Designing a minibinder against a SUKH-4 immunity protein

A proline, set in a loop just before a β-strand, is the landmark of this site on the SUKH-4 immunity protein from an Actinomycetes toxin-antitoxin system.

Target sequence: MGANSMTTYEIEPDLEFWIPVPRSFPEDNWATAEQWAQDLAELAIPEDPELRKVYEQLALDVANNQIAEAEHTLWYSPEDGHALGTAHLIVLDDDPALSLEELARPDYESAAPVQMSEYHSESLGQIIQLSSVIALDGKREGNGSAVLPAIGHVRTVARSHGLVFLLEAYDSDLSALSFMMDPMIDFFEAVNFEEDEFDSEMDEN

Starting binder: MRKRRRYFMSLEEFLKRLLEVLKRWFEQFEEFFEEIEEEGEDEEDLEEFAFEFIEQILQILLFEFFVYMRNNFREE

Modelled complex:
Amino acid sequence: MGANSMTTYEIEPDLEFWIPVPRSFPEDNWATAEQWAQDLAELAIPEDPELRKVYEQLALDVANNQIAEAEHTLWYSPEDGHALGTAHLIVLDDDPALSLEELARPDYESAAPVQMSEYHSESLGQIIQLSSVIALDGKREGNGSAVLPAIGHVRTVARSHGLVFLLEAYDSDLSALSFMMDPMIDFFEAVNFEEDEFDSEMDEN
Amino acid sequence: MRKRRRYFMSLEEFLKRLLEVLKRWFEQFEEFFEEIEEEGEDEEDLEEFAFEFIEQILQILLFEFFVYMRNNFREE
Repeated sequence: MGANSMTTYEIEPDLEFWIPVPRSFPEDNWATAEQWAQDLAELAIPEDPELRKVYEQLALDVANNQIAEAEHTLWYSPEDGHALGTAHLIVLDDDPALSLEELARPDYESAAPVQMSEYHSESLGQIIQLSSVIALDGKREGNGSAVLPAIGHVRTVARSHGLVFLLEAYDSDLSALSFMMDPMIDFFEAVNFEEDEFDSEMDEN
Repeated sequence: MRKRRRYFMSLEEFLKRLLEVLKRWFEQFEEFFEEIEEEGEDEEDLEEFAFEFIEQILQILLFEFFVYMRNNFREE
């Protein structure tokens, strides 16, 4: 029983809506996250210096707060200069003992009703999308009064070619998060596989 | 084809779950408010906490209804 250790995947996100975030620096022509954020902001907001600085700071925060387990971080930008939240793609080896629903469920108790939907993708087959809410403890921390924001959590899961694709978004701006739900499903059409591309012993003619 | 089998939940079931969650949130708020009163905190801080709590509830409610409508109804 041969394991398919040669299966690889690629993503080709729609760059009109998704800004790929470098996982680490240096990358390409960017020595630092600060340089990347500056270049990105200059392209996104060329004529408003004050808004550009806000955008640049957001981009820097995105670059510096990536999830270690994720292989890709994508910043959703439905319009130039108007970026919303980030989506984090985690790719795992598939465990057939687990259902997609089990993979989608959070390991915490949701502070609001968990809602689930099912879709079908030509690229990845069945997709499960689940929304939940992380409510932070309302008790005070230390000597102060603080109401910690509720954090929305959307998880979009599919499996194909021995891999599990887990696209996660967390955002305290629940309105922004809600606008990302359909784009996150659409993102899965950007996943492609290369299976026997360089088997030179079979390529005779 | 991404929009296939919609996930069905009746409005009554959704509202029931939402009311159970709301009850839990207000119970937590009441416990927290009592702890603050026992500590003798500033009333201005209590008002700010209450407004922030209500704002969070409203944001969560809007999100939950948006998701429910999205998941359970077709575009028309």

The binder has 76 residues, with an N-terminal loop leading into two helices. All substitutions are in the binder, and every residue numbered above 100 belongs to the target. The structures, like every gain, loss and tie described here, are computed estimates and not measurements. Each mutant is compared with the parent sequence, meaning the best design so far.

1. Q: What does Glu64→Ser, in the binder's second helix, do? A: It comes out level in the prediction, and the parent sequence stays. Glutamate rests against target Ala112 and Pro113 and hydrogen-bonds to Gln115 through both side chain and backbone. Serine keeps only the backbone bond, while binder Phe14 picks up Pro113. The glutamate side chain therefore seems dispensable, or easily compensated.

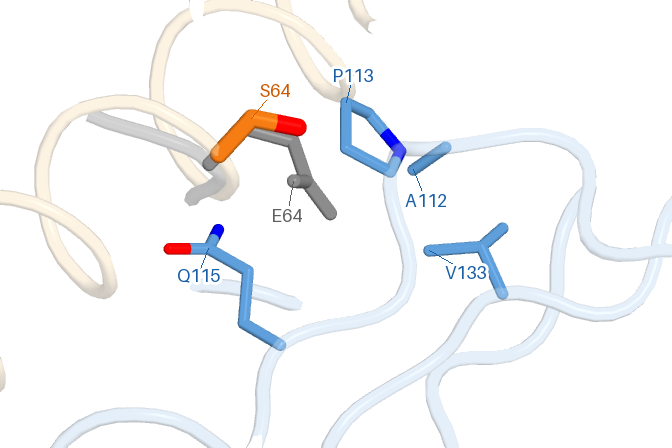
Glu64→Ser, with the old side chain gray, the new one orange, and target Ala112, Pro113, Gln115 and Val133 blue. Only one of the repeated predictions is pictured each time, with dashes for its possible hydrogen bonds; the discussion ignores those that don't recur across predictions.

2. Q: How does Tyr7→Trp/Phe49→Tyr/Glu64→Gln/Arg70→Met fare, altering the N-terminal loop and second helix? A: This mutant comes out behind in the prediction. Methionine still touches target Met181 but cannot make arginine's salt bridge to Asp182, and the hydrogen bonds to Tyr119 and Gln129 go too. Trp7 adds contact with Glu101 and Glu118, Tyr49 moves from Val147 to Ser145 and Ala146, and Gln64 stays bonded to Gln115. Losing arginine's polar network is a plausible cause, though no substitution is tested alone.

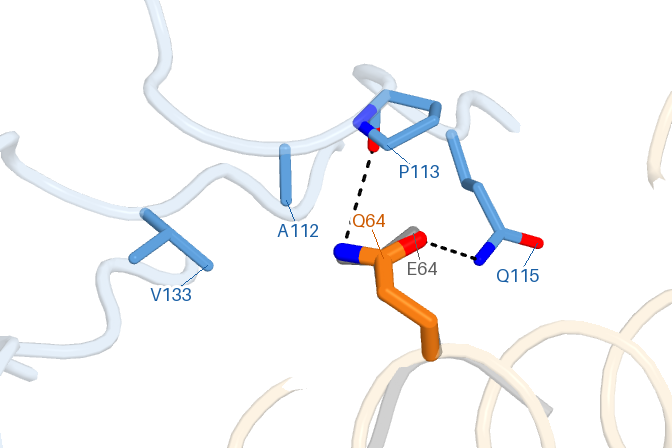
Glu64→Gln beside target Ala112, Pro113, Gln115 and Val133.

3. Q: What follows from Phe63→Val in the second helix? A: The prediction puts it far behind. The phenylalanine ring fills a largely nonpolar patch formed by target Ser131 and Val133 on a strand and Leu174, Leu177 and Ser178 on a helix. Valine reaches only Leu174 and Ser175. Being hydrophobic is apparently not enough without the size to span this patch.

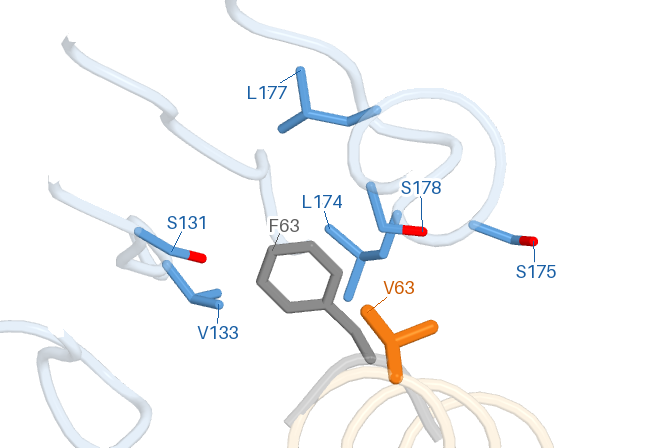
Phe63→Val among target Ser131, Val133, Leu174, Ser175, Leu177 and Ser178.

4. Q: Where does Leu18→Arg, in the first helix, leave the design? A: It comes out behind in the prediction. Leucine lies against the ring of target Pro113, whereas arginine only grazes it and Ala112. Binder Trp25 also loses its hold on Ala111, and Phe14 leaves Gln115. A long, charged side chain probably suits this nonpolar loop poorly and unsettles its neighbours.

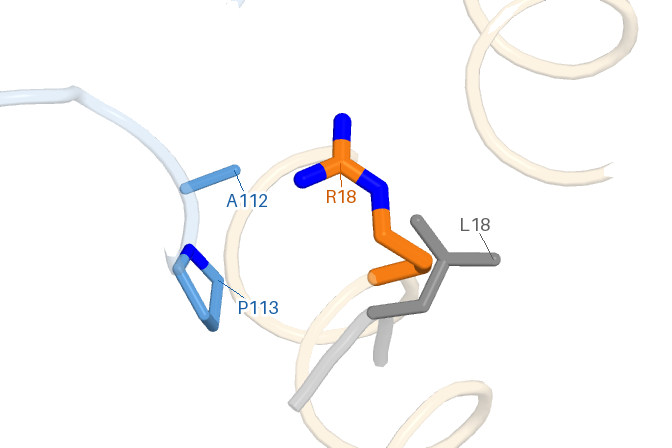
Leu18→Arg next to target Ala112 and Pro113.

5. Q: What happens with Met1→Ile/Ile36→Leu/Phe63→Asn/Arg70→Tyr, spread over the N-terminus and both helices? A: In the prediction, the mutant falls far behind. Asn63 keeps target Leu174 and hydrogen-bonds to Ser178 but abandons the rest of the ring's patch. Tyr70 replaces the Asp182 salt bridge with a hydrogen bond and drops the bonds to Tyr119 and Gln129. Leu36 loses Arg140, and Ile1 merely brushes Glu122. Positions 63 and 70 are the likeliest culprits, but their shares cannot be separated here.

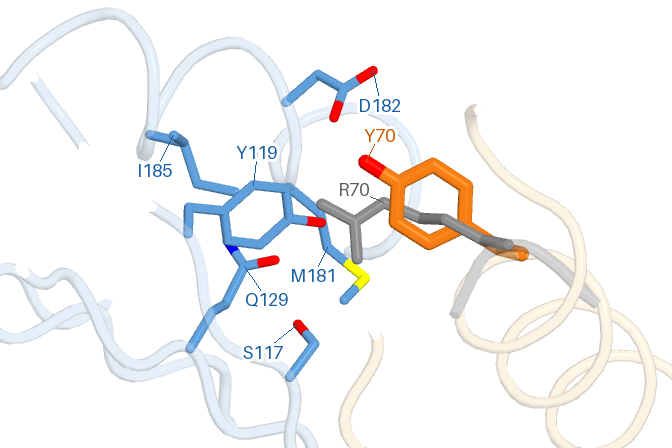
Arg70→Tyr with target Tyr119, Gln129, Met181 and Asp182.

6. Q: How does Phe14→Gln/Phe32→Leu/Glu52→Leu/Arg70→Asn, with two substitutions in each helix, compare? A: It ends up far behind in the prediction. The short Asn70 retains only a hydrogen bond to target Asp182. Leu32 touches Ala146 in place of the Gly138 to Arg140 stretch that phenylalanine covers. Gln14 adds a hydrogen bond to Gln115, and position 52 remains peripheral. The losses at 32 and 70 may well outweigh that new bond.

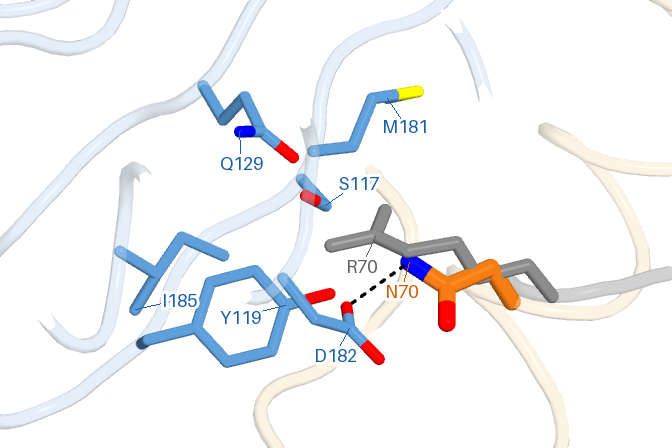
Arg70→Asn with target Tyr119, Gln129, Met181 and Asp182.

7. Q: What is the effect of Trp25→Phe/Phe49→Gln/Glu64→Trp/Asn71→Phe, again in both helices? A: The prediction leaves this mutant far behind. Phe25 lacks the ring NH with which tryptophan bonds to the backbone of target Ala111, and Gln49 hardly reaches Val147. Trp64 lies along Ala112, Pro113 and Gln115, but binder Phe14 and Leu18 lose their contacts there, perhaps through crowding. Phe71 gains Tyr119 and Met181 without rescuing the combination.

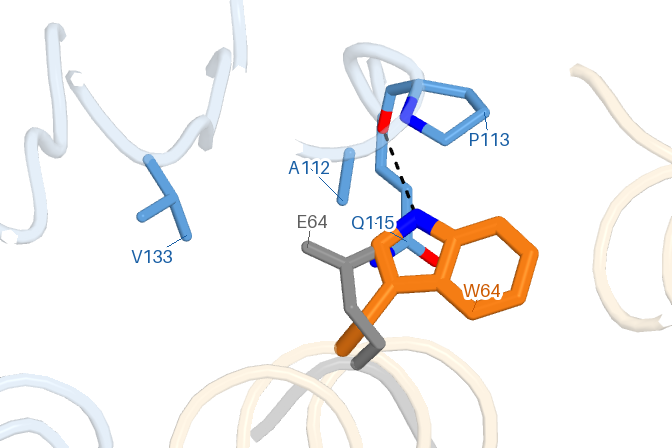
Glu64→Trp beside target Ala112, Pro113, Gln115 and Val133.

8. Q: What does Arg4→Ile, in the N-terminal loop, do? A: It comes out ahead in the prediction and becomes the parent sequence. Arginine has no lasting contact, whereas isoleucine lies along target Glu118, Tyr119 and His120 and pairs its backbone with that of Glu118. Binder Met1 also settles onto Ser121, Ile127 and Ile185. β-branched residues favor extended backbones, which may help the loop line up with this target strand.

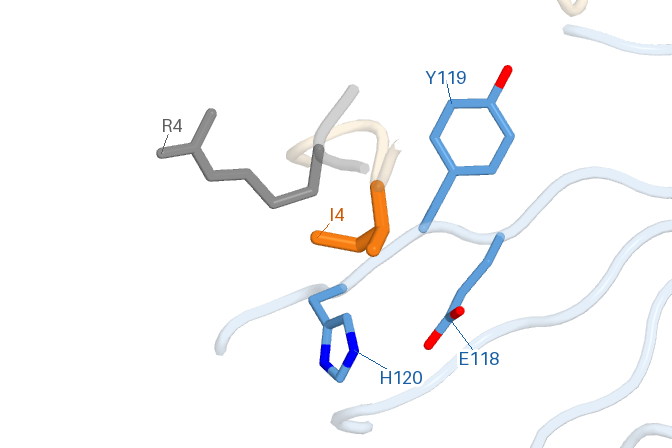
Arg4→Ile alongside target Glu118, Tyr119 and His120.

9. Q: How does Ile4→Met, at the same position, fare? A: Methionine comes out behind in the prediction, so Ile4 stays. The backbone bond to target Glu118 disappears, only faint contact with Glu118 and Tyr119 remains, and binder Met1 loses its new footing. A salt bridge from binder Arg6 to Glu118 does not make up the difference. This suggests that isoleucine's shape matters beyond its hydrophobicity.

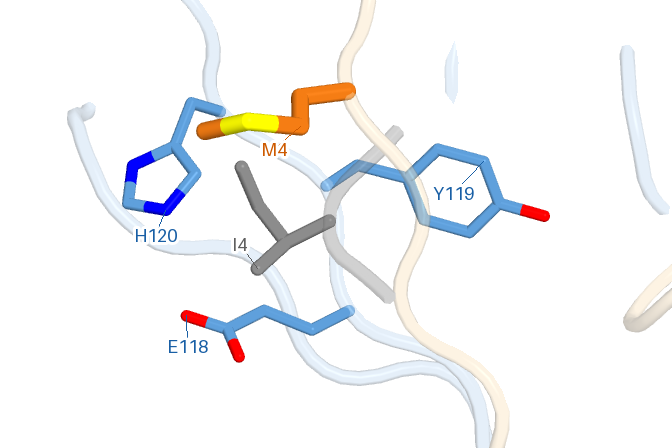
Ile4→Met alongside target Glu118, Tyr119 and His120.

10. Q: What follows from Arg6→Leu/Asp45→Glu/Glu64→Asn/Phe66→Thr, in the N-terminal loop and second helix? A: This set lands far behind in the prediction. Thr66 scarcely meets target Ser178, which phenylalanine covers, and Asn64 keeps only its backbone bond to Gln115. Leu6 loses faint contacts with Glu118 and Gln126, while Glu45 just reaches Gly144. Since serine at 64 sheds the same contacts harmlessly, suspicion leans toward position 66, though the contacts do not fully explain so large a drop.

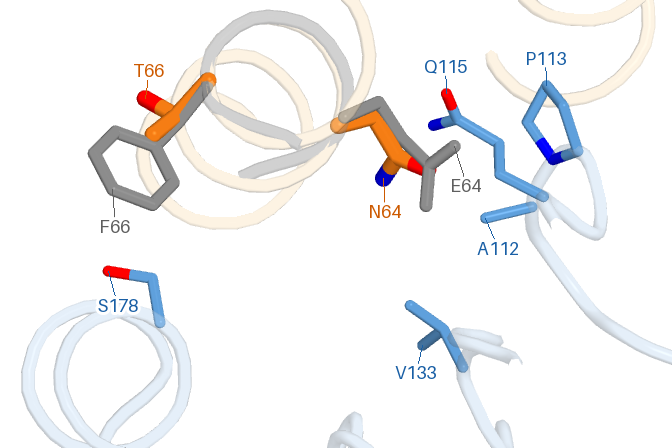
Glu64→Asn/Phe66→Thr with target Ala112, Pro113, Gln115 and Ser178.

11. Q: What happens when Glu52→Lys reverses a charge on the second helix? A: The prediction is a tie, and Glu52 is retained. Glutamate skims target Ala146, while lysine leans on Val147. Elsewhere, binder Gln56 gains Pro149 and Arg24 loses a salt bridge to Glu109. Charge appears to matter little at this edge of the interface.

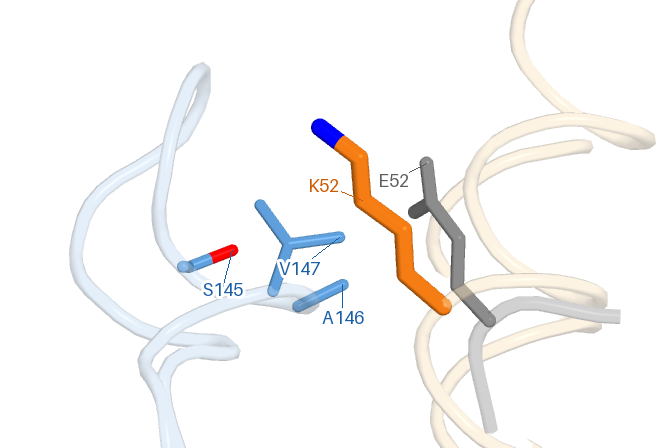
Glu52→Lys near target Ser145, Ala146 and Val147.

12. Q: Where does Phe63→Asn on its own leave the design? A: It comes out far behind in the prediction. As in mutant 5, asparagine touches target Leu174 and bonds to Ser178 but gives up Ser131, Val133 and Leu177. A hydrogen bond seems a poor exchange for the ring's packing, and this substitution alone could account for that earlier result.

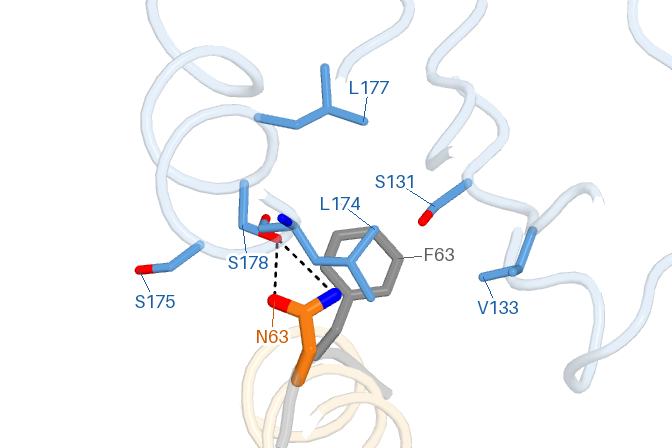
Phe63→Asn among target Ser131, Val133, Leu174, Leu177 and Ser178.

13. Q: How does Arg2→Glu/Arg6→Lys/Val21→Gly/Glu41→Asp, in the loops and first helix, compare? A: It draws level in the prediction and is not carried forward. Position 2 bonds to target His120 backbone to backbone, which survives the charge reversal, and Lys6 stays marginal. Gly21 gives up valine's packing against Ala112 and Pro113, while Asp41 forms a salt bridge with Arg140. These effects may be small or may cancel.

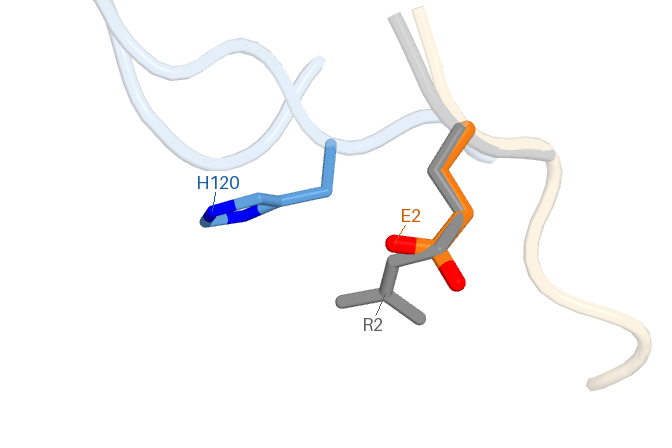
Arg2→Glu next to target His120.

14. Q: What is the effect of Arg2→Lys/Val21→Gly/Trp25→Tyr/Ile54→Leu, across the N-terminal loop and both helices? A: The prediction puts it ahead, and all four substitutions enter the parent sequence. Where tryptophan engages only target Ala111, tyrosine also reaches Ala135 and Leu148, and its hydrogen bond goes to the Leu148 backbone. Binder Gln28 gains Leu148 too. Lys2 keeps the His120 backbone bond, Gly21 again loses valine's packing, and Leu54 makes no lasting contact. Tyr25 is the likeliest contributor, although it is not tested alone.

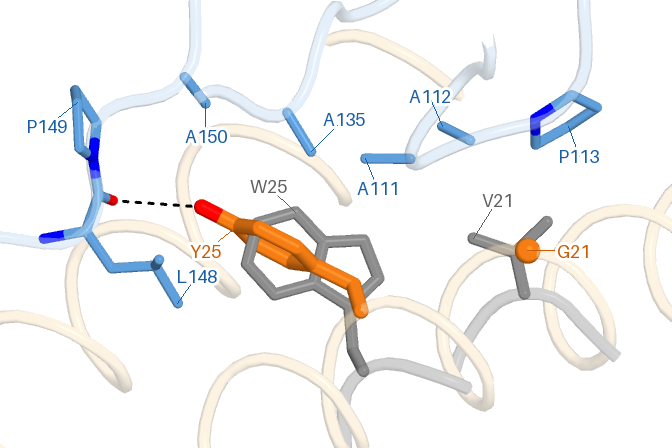
Trp25→Tyr/Val21→Gly with target Ala111, Ala112, Pro113, Ala135 and Leu148.

15. Q: What does Leu22→Lys/Arg24→Met/Tyr25→Arg/Phe49→Tyr, mostly in the first helix, do? A: It comes out behind in the prediction and is set aside. Arg25 keeps target Ala135 and Leu148 and bonds to the backbones of Leu148 and Pro149, but leaves Ala111 to Met24. Lys22 remains marginal. Tyr49 holds only Val147, where phenylalanine also covers Ala146 and Leu148, and binder Gln28 loses Leu136 and Leu148. Thinner packing around Leu148 is one possible explanation.

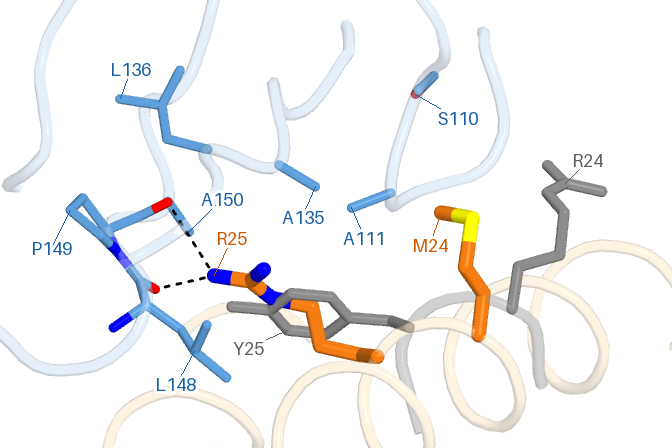
Tyr25→Arg/Arg24→Met with target Ala111, Ala135, Leu136, Leu148 and Pro149.

The best design overall is mutant 14, which carries Arg2→Lys/Arg4→Ile/Val21→Gly/Trp25→Tyr/Ile54→Leu. It comes out far ahead of the starting binder in the prediction, and its interface is modelled with confidence.

Final binder: MKKIRRYFMSLEEFLKRLLEGLKRYFEQFEEFFEEIEEEGEDEEDLEEFAFEFLEQILQILLFEFFVYMRNNFREE

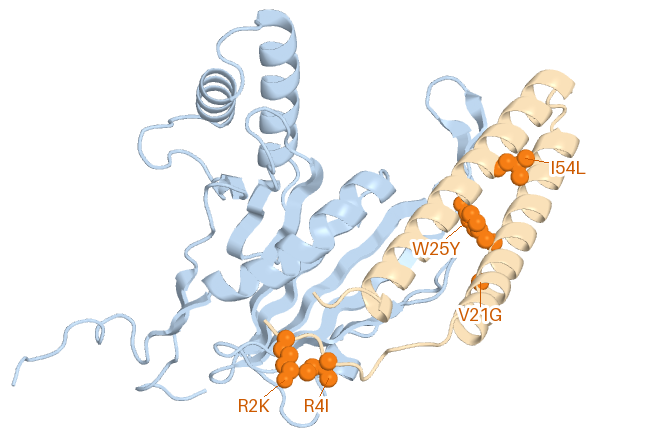
The final complex, with the target pale blue, the binder pale orange, and side chains that differ from the start as orange spheres.

The predictions favor, most clearly, a large aromatic side chain at binder position 63, where phenylalanine spans target Val133, Leu174 and Leu177. They also favor isoleucine at 4, along the Glu118 to His120 strand, and leucine at 18, against Pro113. Less directly, the combined mutants point to arginine at 70 for Asp182 and Gln129, tyrosine at 25 for Leu148, and phenylalanines at 32, 49 and 66.

Binder positions 2 and 52 appear to accept either charge, and 64 tolerates serine. The changes to avoid for predicted binding are a small or polar residue at 63, arginine at 18, and long, flexible side chains at 4. Replacing Arg70 also looks risky, since every mutant that does so comes out behind.